The surface covered by this nanobody was a patch of beta strands and their connecting loops on the ATP synthase epsilon chain from Thermodesulfobacteriota. It was largely acidic, with an arginine and several prolines set among the carboxylates. Every structure here was computed, and each change in binding was judged by how a model rated the predicted interface, with nothing measured at the bench.

The target sequence was: MPVELTIHQPSEIFLNDAAVKVKAESPAGCFTLLPRHIDMATALVPGILSYETPEGREVFVALIGGILVKQGNSVTVATQMAVEGPLGDLKNAVDVMIREEDDRDRKTRAAVARLEADFVRRFMEFRKNA

The starting nanobody was: QVQLVETGGGLVQAGGSLRLSCAASGNISSDSRMGWYRQAPGKQRELVAAITSNGYTNYADSVQGRFTISRDNAKNAVYLQMNSLTPEDTAVYFCNARVYPDDSYGPGNNYWGQGTQVTVSS

Co-folded model of the target and the binder:
Amino acid sequence: MPVELTIHQPSEIFLNDAAVKVKAESPAGCFTLLPRHIDMATALVPGILSYETPEGREVFVALIGGILVKQGNSVTVATQMAVEGPLGDLKNAVDVMIREEDDRDRKTRAAVARLEADFVRRFMEFRKNA
Amino acid sequence: QVQLVETGGGLVQAGGSLRLSCAASGNISSDSRMGWYRQAPGKQRELVAAITSNGYTNYADSVQGRFTISRDNAKNAVYLQMNSLTPEDTAVYFCNARVYPDDSYGPGNNYWGQGTQVTVSS
């Protein structure tokens, strides 16, 4: 049975789709999430998330990082920015995201971490009420 | 370019039933996900039910067992049978289609209908 994949930006749903497989990258490395995987939560690093539809199509989404939560049949991603498109275009987008993060990282890492944590908390509250 | 037209909304008493229909212009049957979202005043839009071209269905917990989604790929249409309606089901219901180009692996496209009002009275 496919999972319901939802990707949120701060004020809107970026993407909602059925997925039989989700691949993403955490600080501990790349991982694959299947529908029968146990429930989990993890941070995501800037990079490309991909998923496979039930029809066998692979979809690519560039993320500036965020949080992924699997709860039952739901996989939810909260991110500051997401872009969907052909893989080649997304590699350039990820490169830009990484360069901008490096420029800010020395001075603002703690502030960014607090914003990400606040976003996840609000998102978890939203999910309980949806 | 896909246009979605909803029909079947209206006013119904609690415990009653409605059937929503959504017809799509253009070819969306071969590699698409169609479904229904709803938005009540002051609330965010939420998924109600969705169905893939391969027939996999997903339902919001709040409608499981009461609502049934189906699609007719030949007619480019999706249907939502809503039974045992309660006032909490009152909302504007939007048809949605997420369509992928044929053999392209480019981004999927989302299309939305204009919405149809469903009102469930006590």

Residues were numbered sequentially along each chain, without an antibody numbering scheme. At the start, the binder's CDR1 paired Asp31 with target Arg57 and Arg33 with target Glu4. CDR2 gathered around target Pro54 and Glu55, while CDR3 reached across target Asp17, Arg57 and Glu84. A script chose the mutations and applied each set to the template, meaning the best design so far.

Trial 1, R33L/S104T, ranked lower than the starting design, which remained the template. In CDR1, Arg33 had formed a salt bridge with target Glu4, hydrogen-bonded to Asn16 and rested against Asp17. In CDR3, Ser104 had bonded to target Arg57 through backbone. The variant could not be placed reliably. Putting leucine between acidic residues was the likelier cost, although the two mutations were not separated.

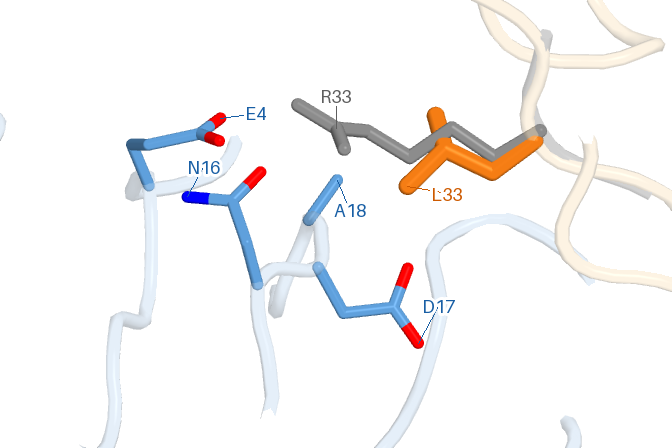
R33L is overlaid on the template's pose near target Glu4, Asn16 and Asp17, with the old side chain gray, the new one orange and target residues blue. In every panel, a dashed line is a polar contact in that particular model; the discussion ignores those that don't recur across predictions.

Trial 2 introduced P107A/G108A, and the result was more likely to bind, by the model. In CDR3, Pro107 had lain against target Glu84, Gly85 and Pro86, whereas Ala107 touched only Glu84. Ala108 kept the glycine's backbone hydrogen bond to Glu84, and binder Tyr100 lost its bond to target Tyr51. These contacts did not explain the gain; perhaps the alanines suited the loop's shape better. The variant became the template.

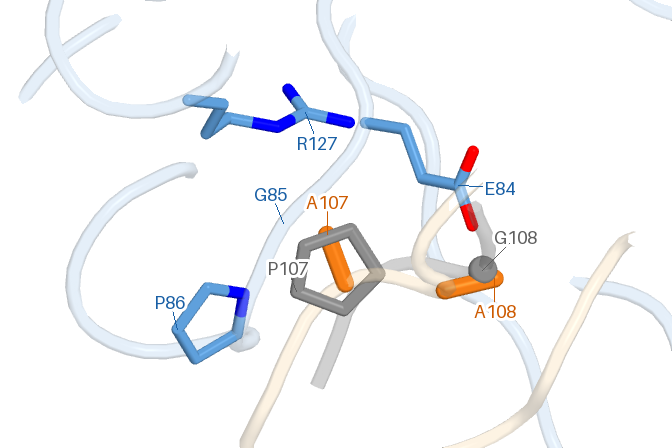
P107A/G108A is shown beside target Glu84, Gly85 and Pro86.

In trial 3, Y56K/A108I was predicted to be severely damaging and was dropped. Tyr56 in CDR2 had packed against target Pro2 and Pro54, and Ala108 had held the backbone bond to Glu84. No dependable pose emerged. Lysine would lack the flat face that an aromatic ring offers to prolines, and isoleucine might have crowded the CDR3 backbone away from its partner.

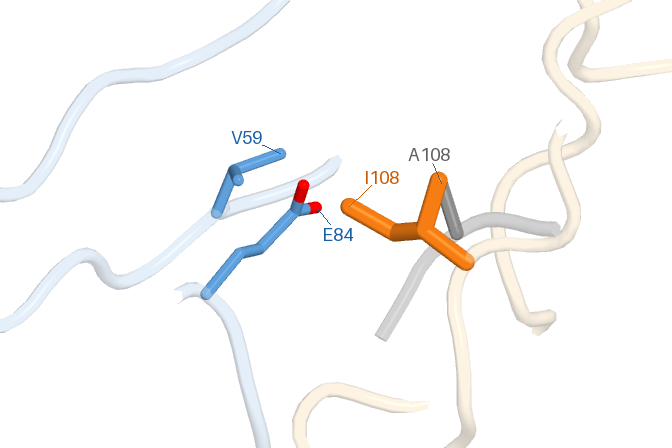
A108I is overlaid on the template's pose near target Val59 and Glu84.

Trial 4, N58S/P101G, was predicted to be tolerated, ranking about level with the template. Ser58 in CDR2 kept the asparagine's hydrogen bond to target Glu4 but gave up its packing there. Gly101 in CDR3 preserved the backbone bond to target Arg57, suggesting that this bond did not need the proline ring. Elsewhere, binder Asp31 no longer sat near the like charge of target Glu55, and Ala107 lost its contact with Glu84. Neither mutation was carried forward.

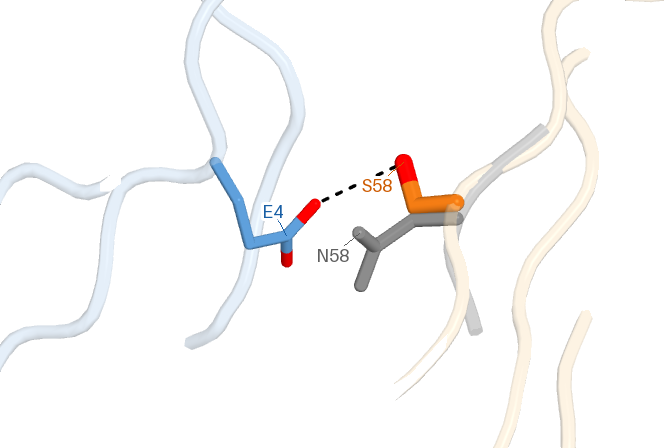
N58S is shown next to target Glu4.

With R33H/Y56W/P101K, trial 5 gave a much poorer predicted binder, and the template stayed. The mutations touched Arg33's salt bridge to target Glu4, Tyr56's packing on Pro2 and Pro54, and Pro101's backbone bond to Arg57. The model found no convincing placement. Histidine is shorter than arginine and mostly uncharged, tryptophan might have been too large, and lysine brought a positive charge near target Arg57. Any of these could have contributed.

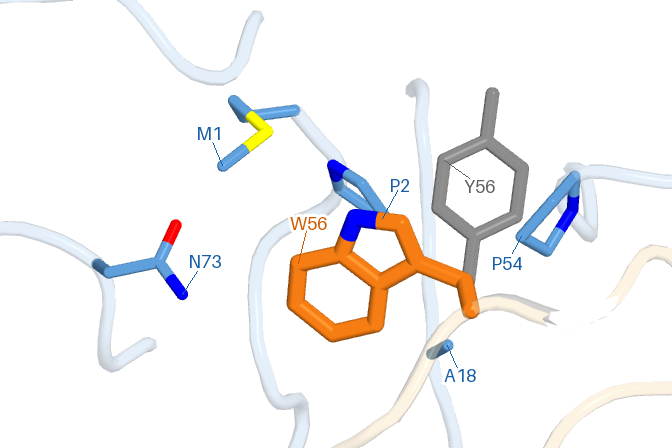
Y56W is overlaid on the template's pose near target Met1, Pro2 and Pro54.

Trial 6, S53E/S104G, ranked far lower and was set aside. Ser53 in CDR2 had made both side-chain and backbone hydrogen bonds to target Glu55, while Ser104 by now only grazed Arg57. The variant's pose was uncertain, but repulsion seemed a reasonable explanation, since a hydrogen-bond donor facing Glu55 had been exchanged for another carboxylate.

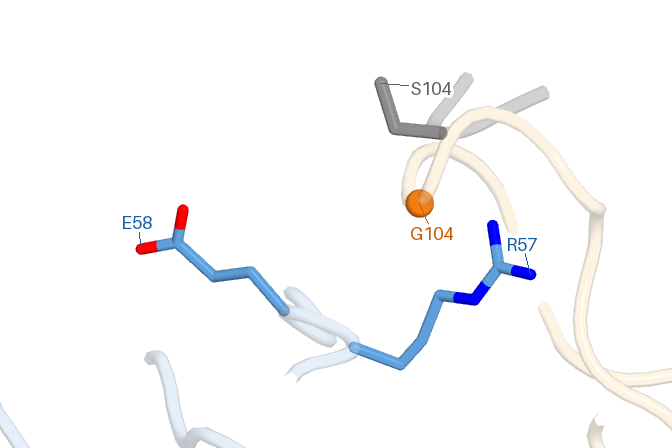
S104G is overlaid on the template's pose near target Arg57 and Glu58.

For trial 7, S53A/N54T was predicted to be advantageous. Ala53 kept the backbone bond to target Glu55 and packed against it in place of the serine's side-chain bond. Thr54 lost the asparagine's bond to the backbone of target Pro54, but added one to Glu55 while retaining its backbone bond and packing there. Binder Asp31 also ceased to sit close to Glu55's charge. The serine hydroxyl thus appeared dispensable, at least with threonine next door. Both mutations entered the template.

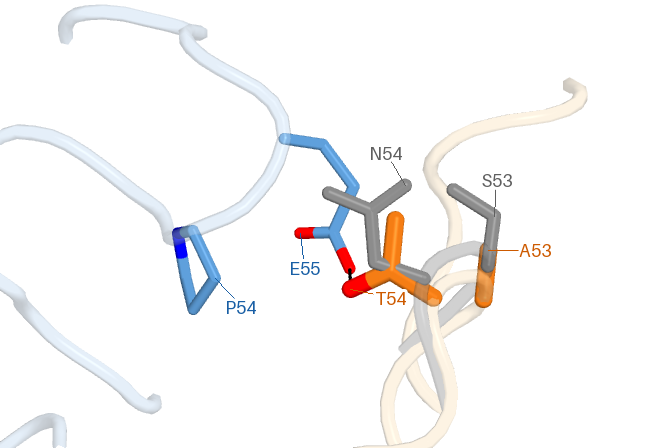
S53A/N54T is shown against target Pro54 and Glu55.

Trial 8 tested T52W/N58D, which was much less likely to bind, by the model. Thr52 in CDR2 had hydrogen-bonded to target Glu55, and Asn58 had rested on Glu4. No trustworthy complex was predicted. Tryptophan replaced a small hydroxyl-bearing side chain with a bulky ring, and aspartate put a negative charge beside Glu4, so crowding and repulsion were both plausible. The template was unchanged.

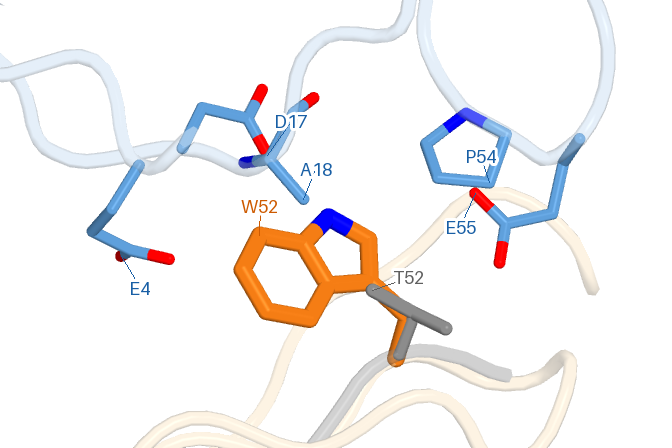
T52W is overlaid on the template's pose near target Glu4, Asp17, Pro54 and Glu55.

Trial 9, T54K/Y105T/N109Y, produced a better predicted binder and supplied the next template. Lys54 gave up the threonine's side-chain bond to target Glu55, but kept the backbone bond, bonded to the backbone of Pro54 and packed along both residues. A long, positive side chain plausibly suited this acidic loop, though no salt bridge appeared. In CDR3, Tyr105 had come to lie on target Pro86, which Thr105 only brushed, and position 109 had no consistent contact before or after.

Elsewhere, binder Tyr56 gained packing on target Met1, and framework Tyr37 gained a bond to target Asn16 as Arg33 lost one. The improvement could not be assigned to any single mutation.

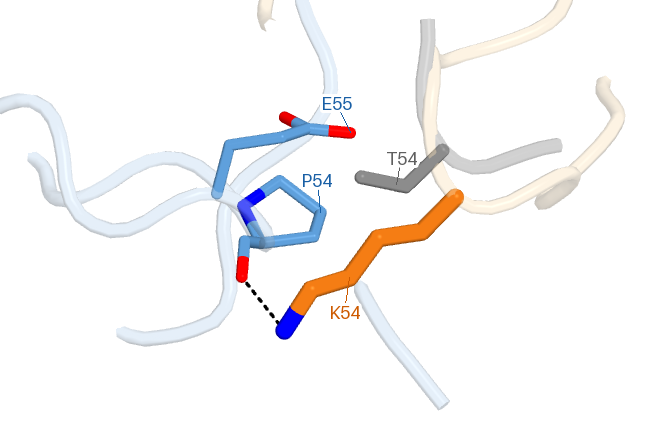
T54K is shown beside target Pro54 and Glu55.

In trial 10, Y56F/S104G ranked higher and was carried forward. Phe56 packed on target Met1, Pro2 and Pro54 just as the tyrosine had, suggesting that this nonpolar patch needed the ring and not its hydroxyl. Neither serine nor glycine at 104 held a steady contact, so the contacts left the gain unexplained. The presence of S104G here also pointed toward S53E as the trouble in trial 6, although the template had changed in between.

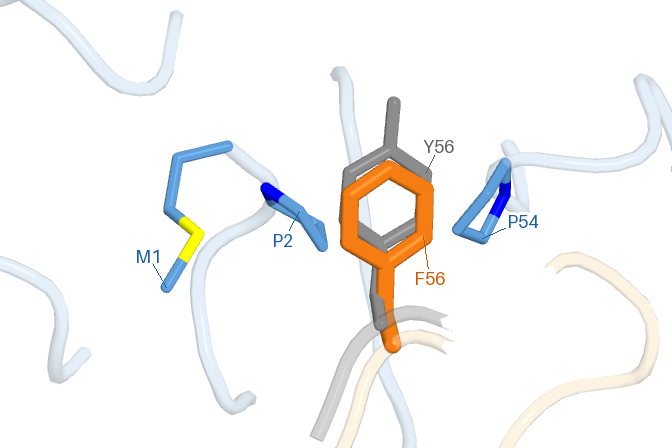
Y56F is shown against target Met1, Pro2 and Pro54.

Trial 11, F56N/T105I, was predicted to be highly damaging and was discarded. Phe56 had covered the methionine and proline patch, while Thr105 in this template packed on target Pro86 and shared a main-chain hydrogen bond with Leu87. The variant had no reliable pose. A small polar amide would cover that patch poorly, which fitted the earlier results at 56, though isoleucine might also have disturbed CDR3.

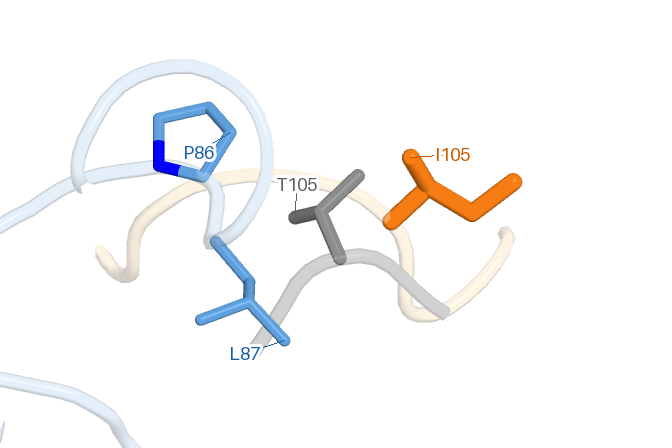
T105I is overlaid on the template's pose near target Pro86 and Leu87.

N58D/R98G, in trial 12, ranked far below the template and was not kept. Arg98 in CDR3 had formed salt bridges with target Asp17 and Glu84, hydrogen-bonded to Tyr51 and packed on Leu15 and Asp17. Glycine could supply none of that, and Asn58, beside target Glu4, again became an acid. The model could not settle on a placement. Both mutations made the binder more negative against an acidic surface, a likely reason for the fall.

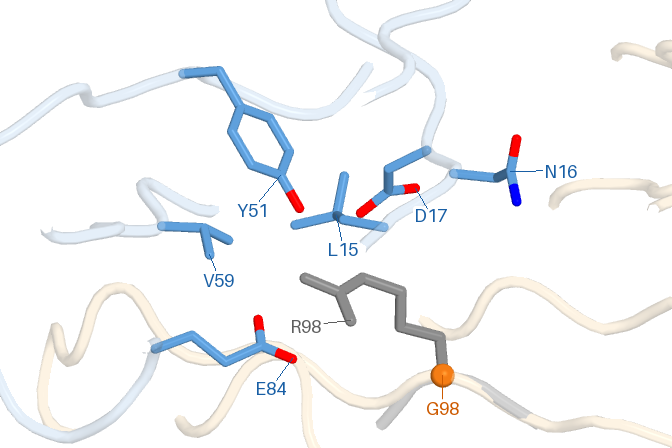
R98G is overlaid on the template's pose near target Leu15, Asp17, Tyr51 and Glu84.

Trial 13 combined D31F/Y100K, and the model judged it far less likely to bind. Asp31 had made a salt bridge with target Arg57. Tyr100 had packed on Thr53, Arg57 and Val59, bonding to Asp17 and, through backbone, to Arg57. With no credible pose to inspect, the inference was that Arg57 had lost an acidic partner and an aromatic neighbor while gaining a like charge. Even on this acidic target, added positive charge was no guarantee. The template stood.

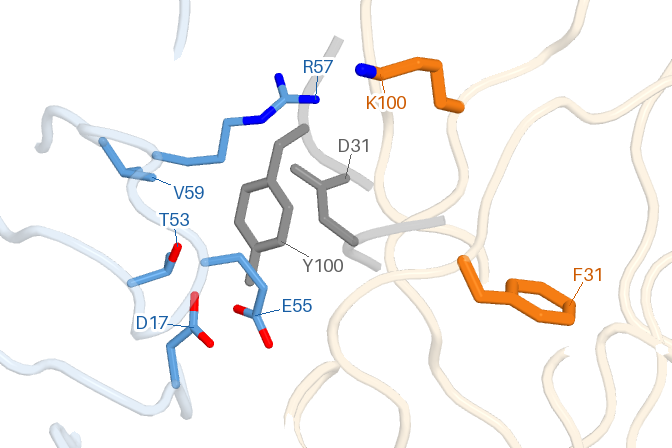
D31F/Y100K is overlaid on the template's pose near target Asp17, Thr53, Glu55, Arg57 and Val59.

Trial 14, R98Y/P101S, was a far poorer predicted binder and was left behind. Arg98 had bridged target Asp17 and Glu84, and Pro101 had bonded through backbone to Arg57. The variant's placement was doubtful. Because glycine had been tolerated at 101, suspicion fell mainly on Tyr98, which offered bulk and a hydroxyl but no charge to balance the acids.

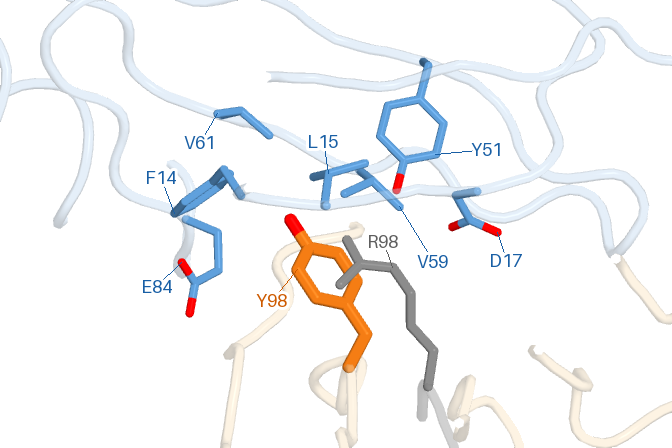
R98Y is shown among target Leu15, Asp17, Tyr51 and Glu84.

In trial 15, R33Y/G106A ranked much lower, leaving the template in place. Arg33 had paired with target Glu4, bonded to the backbone of Asn16 and packed on Asp17. Gly106 in CDR3 had made a main-chain hydrogen bond with target Phe60. No well-defined pose resulted. Like leucine and histidine, tyrosine lacked arginine's dependable positive charge, and even a methyl group at 106 might have hindered the close backbone approach.

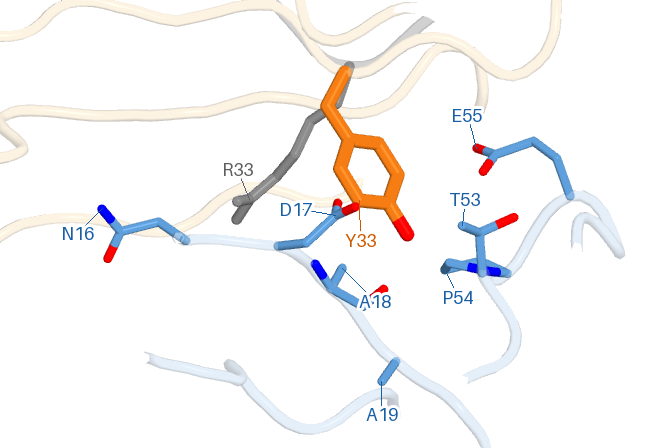
R33Y is overlaid on the template's pose near target Asn16, Asp17 and Ala18.

Trial 16, G106E/N110Y, was predicted to be strongly damaging and was not adopted. The binder shifted on the target. Glu106 lost the glycine's main-chain bond to target Phe60 and only grazed Glu58, while Tyr110, like the asparagine before it, scarcely reached Glu84. Framework Tyr37 and Gln44 lost their bonds to target Asn16 and Ser11, and Arg98 stopped packing on Asp17. A larger, acidic residue at 106 was the more likely cause, though it was not tested alone.

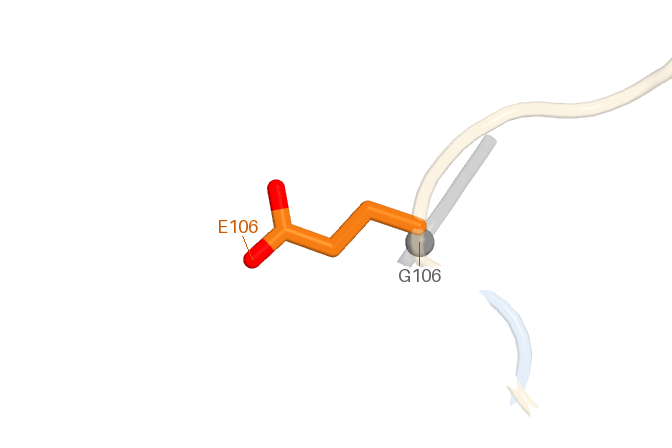
G106E is shown with the old binder overlaid on the new pose, with no target residue near enough to be drawn.

The best design overall was the template from trial 10, which differed from the start by S53A/N54K/Y56F/S104G/Y105T/P107A/G108A/N109Y. It ranked far higher than the starting nanobody, and its interface was predicted with confidence.

Its sequence was: QVQLVETGGGLVQAGGSLRLSCAASGNISSDSRMGWYRQAPGKQRELVAAITAKGFTNYADSVQGRFTISRDNAKNAVYLQMNSLTPEDTAVYFCNARVYPDDGTGAAYNYWGQGTQVTVSS

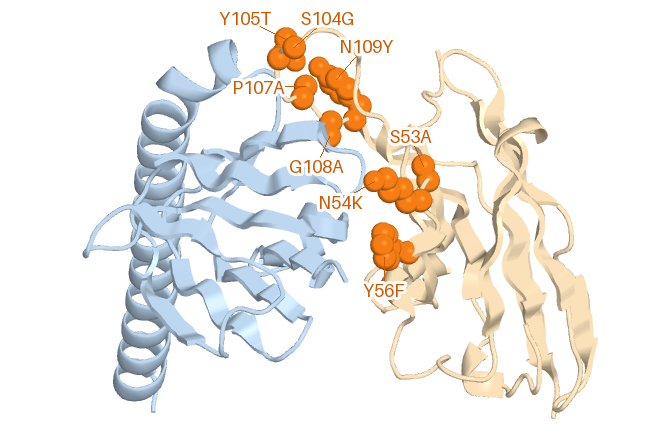
The whole final complex is shown with the target pale blue, the binder pale orange and the side chains that differ from the start as orange spheres.

So what did this target want from a binder? With the caution that mutations always came in groups, the predictions favored arginines at binder positions 33 and 98, facing target Glu4, Asp17 and Glu84. Around target Arg57, they favored an acid at 31 and tyrosine at 100, joined in the final model by a salt bridge from binder Asp102. In CDR2, they favored small, uncharged residues at 52 and 53 and lysine at 54 around target Glu55, a neutral polar residue at 58 beside Glu4, and phenylalanine or tyrosine at 56 over Met1, Pro2 and Pro54.

In CDR3, the favored design kept threonine at 105 and glycine at 106, whose backbones bonded to target Leu87 and Phe60, followed by alanines at 107 and 108 lying on Gly85, Pro86 and Val59. The predictions argued against replacing either arginine, stripping Arg57 of its partners, placing acids at 53, 58 or 106, losing the six-membered ring's fit at 56, and adding bulk at 52, 106 or 108.